The target was a thioredoxin domain-containing protein from Heterotrichida, possibly one domain of a longer chain: MAFLGKILHSKAGNVSTSILSFKSPLLLYFSASWCPPCRSFTPILSEFYTKVNTPKKQCEIIFSTFDETKNDFDDYYEKMPWLTIPFEDKDIVINLAKKFEIESIPTLVLIDEKGNALSKSCRHEVTNKGVEALYSFKLLLSKN

The starting design was a 79-residue minibinder: EEDFWELLRLLRGKLMRNASSEEKQTIFRMLFRIIRNEEAFERLLKKIKALADSSDDDDDEEVNDKIFSILEDILEEIQ

Computed backbone of the complex, before any changes:
Amino acid sequence: MAFLGKILHSKAGNVSTSILSFKSPLLLYFSASWCPPCRSFTPILSEFYTKVNTPKKQCEIIFSTFDETKNDFDDYYEKMPWLTIPFEDKDIVINLAKKFEIESIPTLVLIDEKGNALSKSCRHEVTNKGVEALYSFKLLLSKN
Amino acid sequence: EEDFWELLRLLRGKLMRNASSEEKQTIFRMLFRIIRNEEAFERLLKKIKALADSSDDDDDEEVNDKIFSILEDILEEIQ
């Protein structure tokens, strides 16, 4: 968990990264408010997240921002129901982008408990399959 | 890492104000490639700072062309 830092923010307050479960899919979402494709994808991802986590939580998403100011970050994160790396943890965000060899945003990455990327094309799965993408993520996680 | 955020502020604050969405995406894709190479990133930062200091006109197309030229040259060096 060191690669995610110690603390994540949620809409309900701070949470320790120690509470993350890898029995269910955990996804990293690289995004920024200044990116038009990101603004188009975020509501799609929000619908996916809400549907797959109702009535029972079945996956978690962690936002990793490339927004430059706290105000832009706060405004953008208001639209997201999931967890986020704190805005102040800018080094964590850059190290994640290097670790997973991020080439563009928006990018949605499925990770395992060792910090390996199981898939870096999860945005396409969510866009094309909607809630059925969850099955694809669970299958990848079970084979690991 | 502070250097990446400084570069991003320079690019988004002054240098790329009128760049198209496609141009912005291309530039950031190039940036993500360059940040993996510490030496190349340091060269990029120096060149972009120099461009920001020497940019005495608000001709955004000329500045965008210079940004692309800098990025392309550096990417070619690290192939």

The site centered on the target's Trp34, Phe66, Ile94, Ile102 and Ile105, a largely nonpolar surface bordered by Glu68, Lys90, Lys98, Glu101 and Glu103. From the binder's first helix, Phe4 and Trp5 lay against target Phe66 and Ile94, while Arg12 formed a salt bridge with Glu68. From the second, Phe28 met target Trp34, Phe32 covered Phe66 and the loop from Ile102 to Ile105, and Arg36 bound Glu103 and the backbone of Glu101.

All structures and binding effects were computed, and none was measured. Each mutant was made from and compared with the reference, the best design up to that point. Changes always refer to binder residues.

F4L+L8F+R9K was predicted to destabilize the complex. It removed a ring from target Phe66 and Ile94, added one beside Glu68, and kept a positive charge near Lys90. The mutant could not be placed reliably, so its new contacts were unknown.

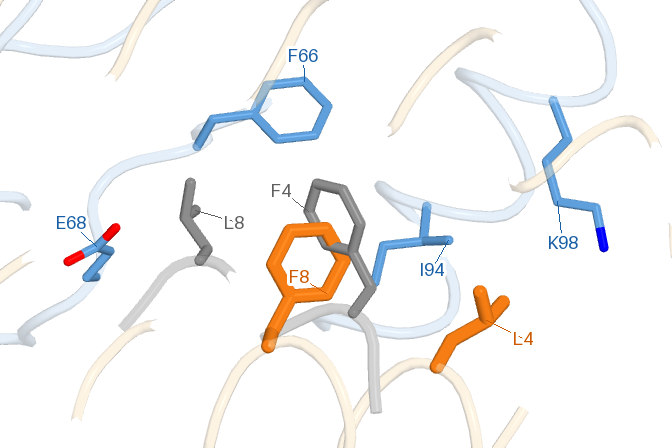
F4L and L8F near target Phe66, Glu68, Ile94 and Lys98, with old side chains gray, new ones orange and target residues blue. Here and below, any dashes link polar atoms that lie close in one sampled model; the discussion ignores those that don't recur across predictions.

F4L+R12H+Q25I came out behind in the prediction, also with an uncertain binding mode. Histidine is shorter than arginine and mostly neutral, so it probably could not replace the salt bridge to target Glu68. The loss of the Phe4 ring, or of Gln25 beside target Pro37, may also have counted.

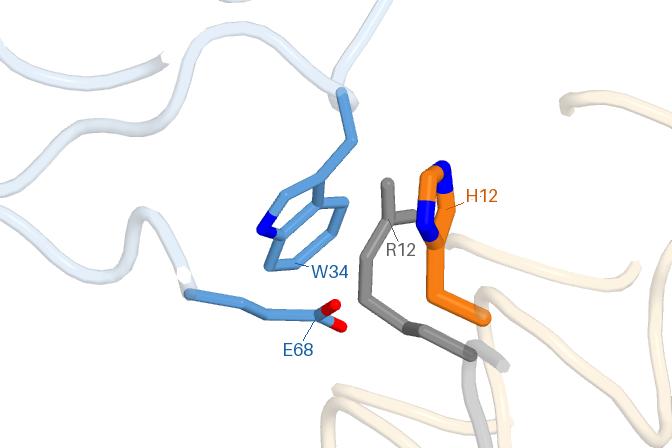
R12H beside target Trp34 and Glu68.

L8M+R29V+R36A was expected to hurt. Leu8 had touched target Glu68, and Arg29 had only grazed Glu103 and Ser104. No dependable structure emerged, but alanine could supply neither the salt bridge nor the backbone hydrogen bond of Arg36, making that change a plausible cause.

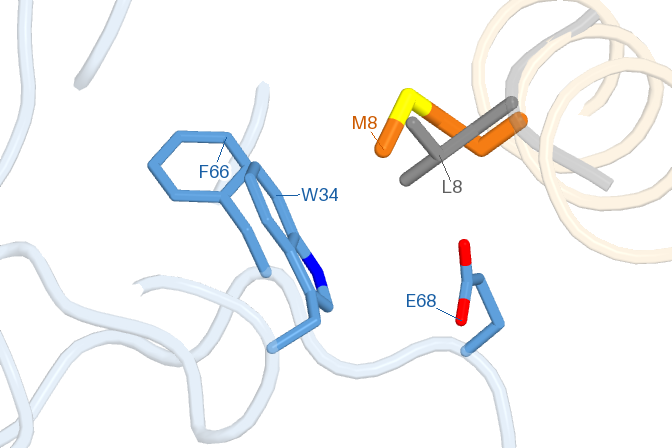
L8M near target Trp34, Phe66 and Glu68.

The mutant L8K+F28L+F32Y was predicted to bind worse. Lysine might have paired with target Glu68, but the other changes took a ring away from Trp34 and brought a hydroxyl toward a mostly nonpolar patch. With the geometry unresolved, these effects could not be separated.

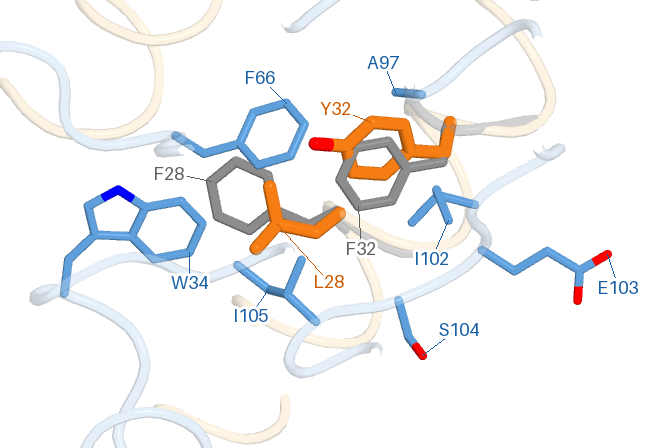
F32Y and F28L, overlaid on the reference pose, with target Trp34, Phe66 and the Ile102 to Ile105 loop.

Reduced affinity was expected for F28Y+F32M+R33N, whose placement was likewise doubtful. Arg33 had made no lasting contact, so suspicion fell on the two second-helix rings, one made more polar beside target Trp34 and the other exchanged for a flexible chain over Phe66.

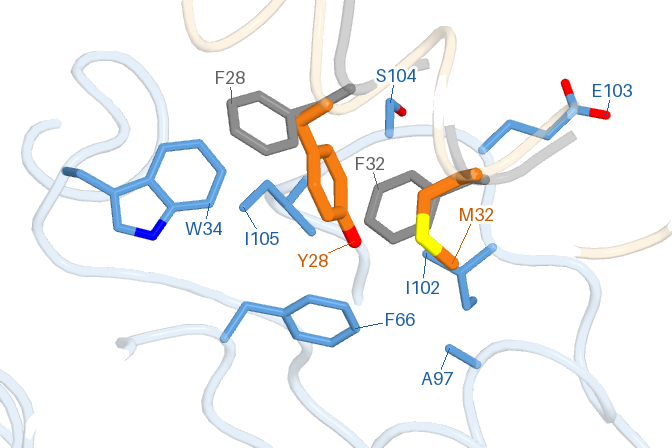
F32M and F28Y near target Trp34, Phe66, Ile102 and Ile105.

F4L+Q25Y fell behind in the prediction and gave no trustworthy pose. Tyrosine added bulk where Gln25 had met target Pro37. Every mutant containing F4L had fared worse, which suggested that Phe66 and Ile94 preferred a ring, although that change was never tested alone.

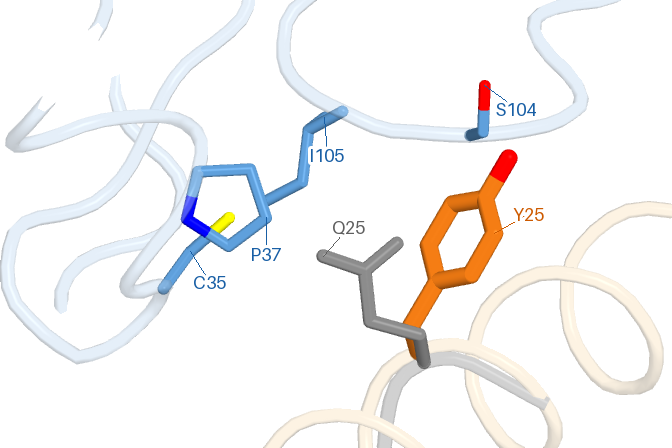
Q25Y, overlaid on the reference pose, near target Cys35, Pro37, Ser104 and Ile105.

W5F+R17P+Q25M was predicted to stabilize the complex and became the reference. Phe5 kept the tryptophan's contacts with target Phe66, Lys90 and Ile94, exchanging Val93 for Glu68. Met25 lay against target Cys35 instead of Pro37, a reasonable partner for a flexible nonpolar chain. Pro17 stayed clear of the target, though it may have stiffened the binder's loop. Any of the three could have contributed.

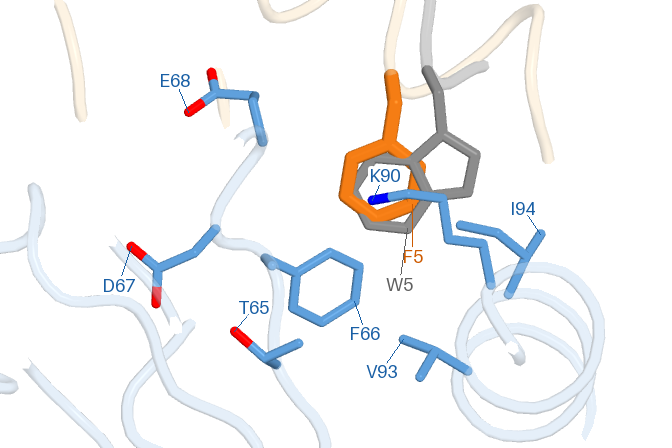
W5F among target Phe66, Glu68, Lys90, Val93 and Ile94.

F32L+E38D was expected to enhance affinity greatly, and both changes were carried forward. Leu32 gave up target Ile105 but retained Phe66, Ile102, Glu103 and Ser104. In the third helix, Asp38 formed a salt bridge with target Lys98, where the longer glutamate had found no steady partner. Met25 also reached target Trp34. The smaller side chains may have let the binder seat more closely, but their shares in the gain were unknown.

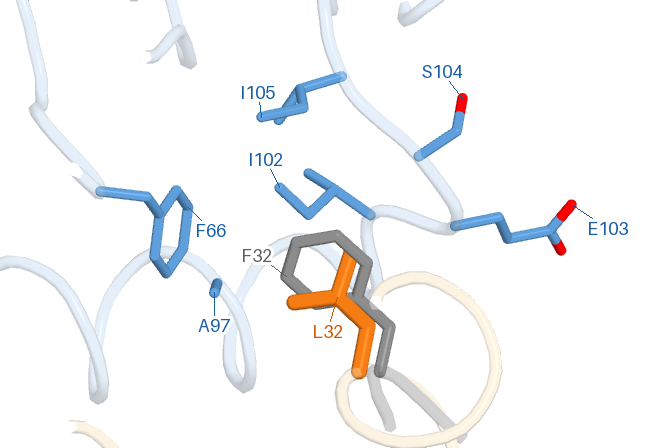
F32L against target Phe66, Ala97 and the Ile102 to Ile105 loop.

M25S+R29V+R36N was predicted to bind much worse. Ser25 no longer reached target Trp34 or Cys35, and Asn36 lost the hydrogen bonds that arginine had made to the backbone of Glu101 and Ile102. Val29 still touched target Ser104, but Leu32 came away from Phe66. Shortening these side chains appeared to loosen the second helix at both ends.

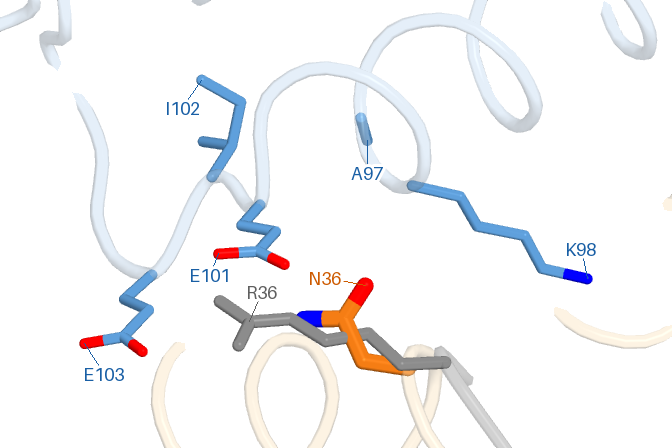
R36N near target Ala97, Lys98, Glu101, Ile102 and Glu103.

The prediction put R29L+R36I behind the reference. Leu29 and Ile36 still met target Ser104 and Glu101, respectively, but an isoleucine side chain cannot donate hydrogen bonds to the loop's backbone. Leu32 also lost target Glu103 and Ser104. Nonpolar contact seemed a poor substitute for arginine along this acidic edge.

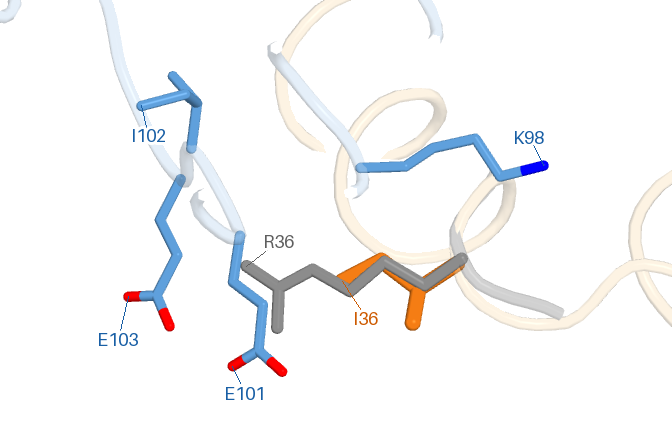
R36I beside target Lys98, Glu101, Ile102 and Glu103.

R12H+F28R+R36F was predicted to destabilize the complex severely. His12 made a hydrogen bond to target Glu68, and Arg28 took over the salt bridge, but position 28 no longer covered Phe66 or Ile105. Phe36 rested on target Lys98, Glu101 and Glu103 without the backbone hydrogen bonds, and neighboring contacts shifted. The new charge pair apparently could not repay these losses.

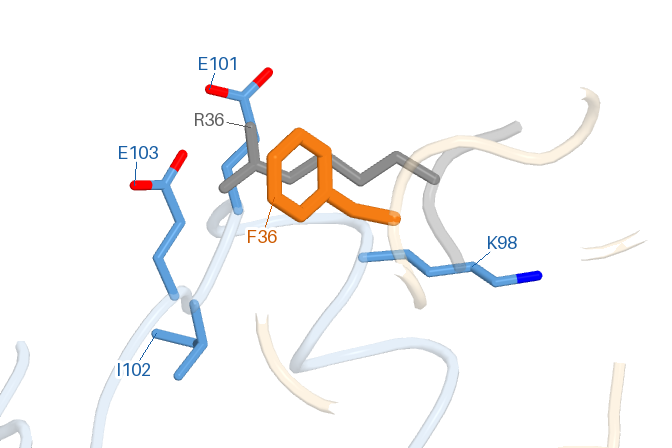
R36F near target Lys98, Glu101, Ile102 and Glu103.

A large drop in affinity was expected for R9K+F28Q+R29V, and its position on the target was uncertain. Arg9 had touched target Glu68 and Arg29 had touched Ser104, whereas Phe28 had spanned Trp34, Phe66 and Ile105. Putting a polar amide in that hydrophobic cluster was the likeliest cause.

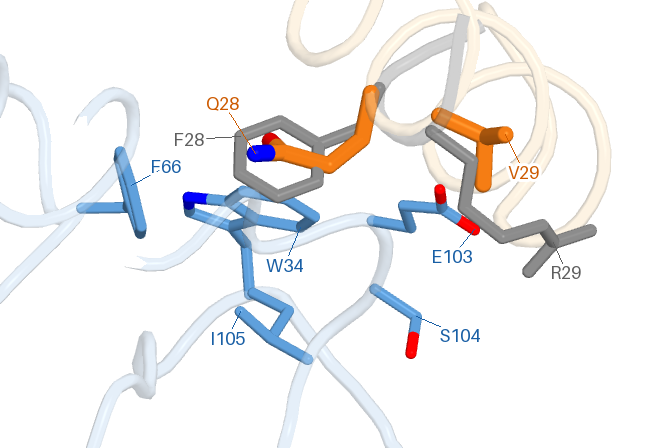
F28Q and R29V near target Trp34, Phe66, Glu103, Ser104 and Ile105.

F4D+M25S+F28W came out far behind in the prediction, with no reliable structure to inspect. Aspartate brought a charge toward target Phe66 and Ile94, serine removed the cover over Trp34 and Cys35, and tryptophan may have been too large for the space Phe28 had filled.

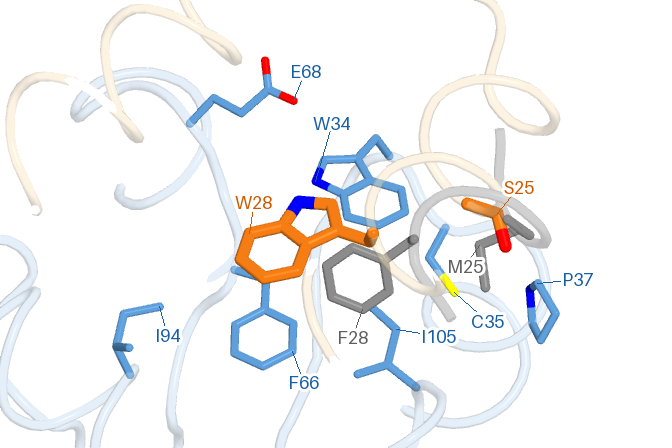
F28W and M25S near target Trp34, Cys35, Pro37, Phe66 and Ile105.

E1Y+L32I was expected to hurt. Glu1 had only brushed target Asp91 and Ile94, and Tyr1 found no stable partner. Ile32 kept target Phe66, Ile102 and Glu103 while trading Ser104 for Ala97. Its branching near the backbone may have suited the helix less well, but the contacts offered no clear explanation.

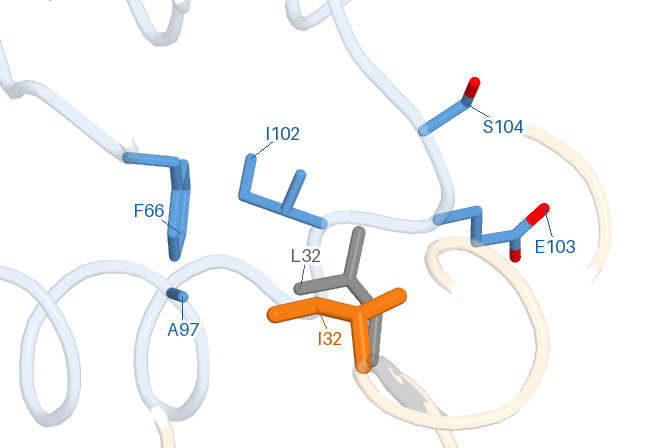
L32I among target Phe66, Ala97, Ile102, Glu103 and Ser104.

E1K+F5K+L32F was predicted to weaken binding greatly. Lys1 touched target Asp91, but Lys5 abandoned Phe66, Lys90 and Ile94, and the binder's Phe4, Leu8 and Arg12 each lost a contact. Phe32 added target Ala97 and Ile105, while binder Ser21 and Lys24 reached Trp34. The binder seemed to tilt toward its second helix, with those gains failing to offset a loosened first helix.

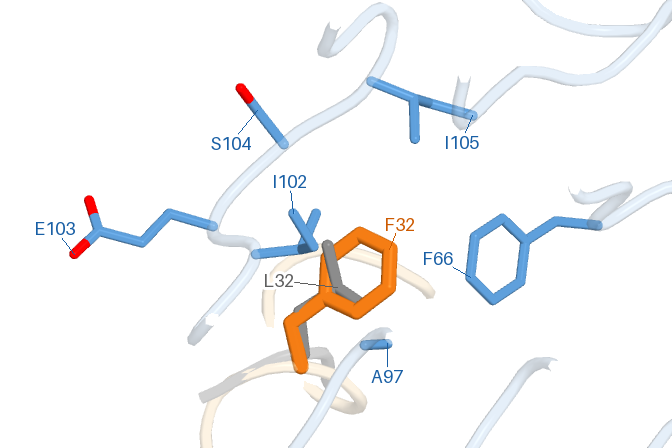
L32F against target Phe66, Ala97 and the Ile102 to Ile105 loop.

R9Y+G13N+S21D came out ahead in the prediction and became the reference. Tyr9 kept the contact with target Glu68 while removing a positive charge near Lys90, which probably relieved repulsion. Asn13 just reached target Glu68, Asp21 sat more firmly on Pro36 than serine had, and Phe5 gained Val93. Replacing a helical glycine may also have steadied the binder, so the credit could not be assigned to one change.

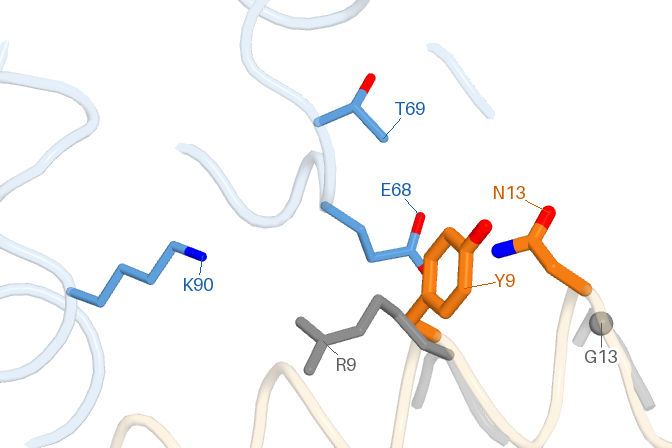
R9Y and G13N near target Glu68, Thr69 and Lys90.

F4Y+R29K+D38A was expected to reduce affinity sharply. Tyr4 and Lys29 kept their predecessors' partners, but Ala38 lost the salt bridge to target Lys98, and Met25 slipped off Trp34. This supported a role for Asp38, although the new hydroxyl near target Phe66 and Ile94 could also have been costly.

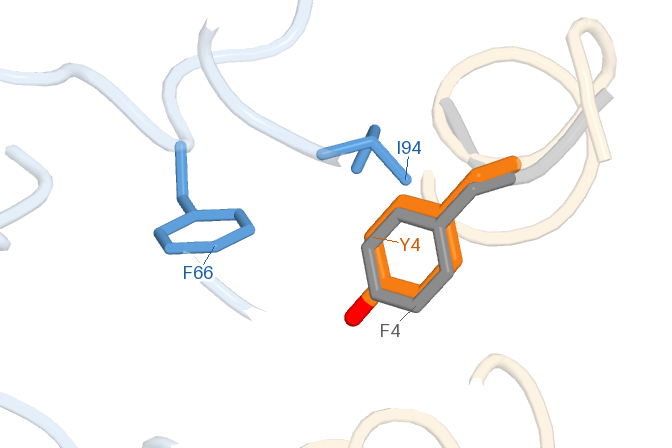
F4Y beside target Phe66 and Ile94.

F5L+L8Y+M25F was predicted to bind worse. Leu5 lost target Val93, Tyr8 turned from Glu68 to Trp34, and Phe25 added Pro37 and Ile105. Tyr9 gained hydrogen bonds to target Trp34 and the Phe66 backbone, but Arg12 lost both Trp34 and its salt bridge to Glu68, and Asp21 left Pro36. The added rings may have displaced interactions worth more than those they created.

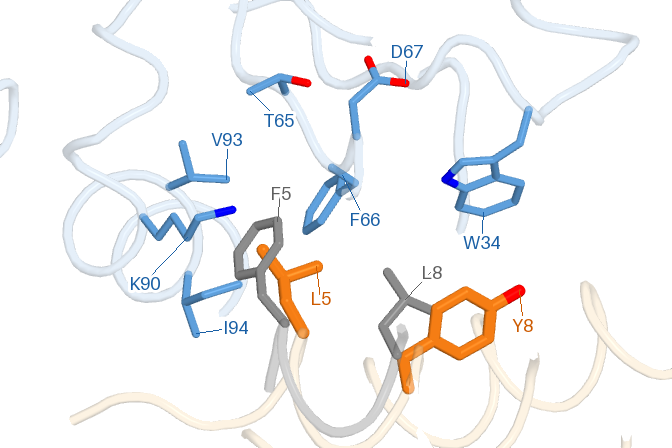
F5L and L8Y near target Trp34, Phe66, Lys90, Val93 and Ile94.

D3N+I35L left predicted binding essentially unchanged and was not adopted. Position 3 stayed out of contact, while Leu35 kept target Lys98 and added Ile94. Phe5 lost target Val93 and Arg36 lost its hydrogen bond to Ile102, so small gains and losses may have cancelled.

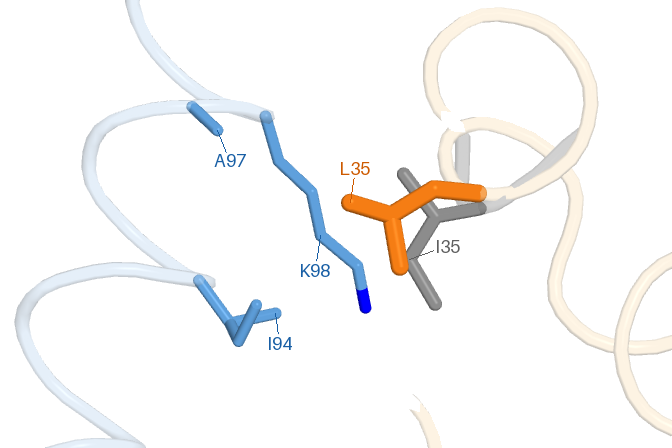
I35L beside target Ile94, Ala97 and Lys98.

The best design overall carried W5F+R9Y+G13N+R17P+S21D+Q25M+F32L+E38D. It had a confidently modelled interface and was predicted to bind far better than the starting design.

Its sequence was: EEDFFELLYLLRNKLMPNASDEEKMTIFRMLLRIIRNDEAFERLLKKIKALADSSDDDDDEEVNDKIFSILEDILEEIQ

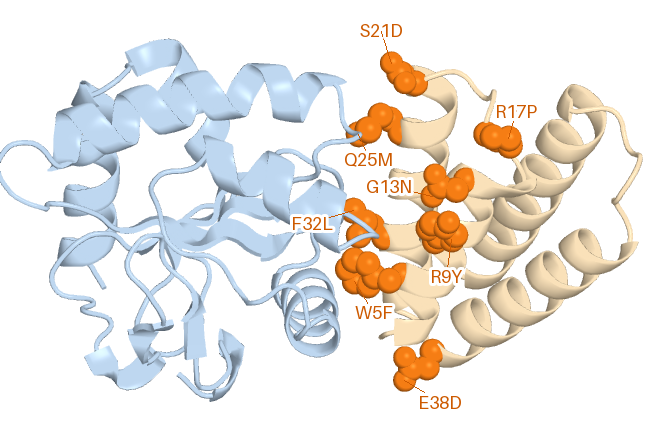
The final complex, with the target pale blue, the binder pale orange and side chains that differ from the start as orange spheres.

The predictions favored a hydrophobic center of moderate-sized side chains, though every change was tested alongside others. That meant phenylalanines at binder positions 4 and 5 against target Phe66 and Ile94, another at 28 spanning Trp34, Phe66 and Ile105, leucine at 32 beside the Ile102 loop, and methionine at 25 over Trp34 and Cys35. Around this center they favored binder Arg12 paired with target Glu68, Arg36 bonded to the backbone of Glu101 and Ile102, Asp38 paired with Lys98, and an uncharged tyrosine at 9 near Glu68. Position 35 appeared to accept either isoleucine or leucine. The predictions argued against charged or polar groups in the center, against replacing the arginines at 12, 29 and 36, and against extra bulk that gained contacts at the expense of the flanking salt bridges.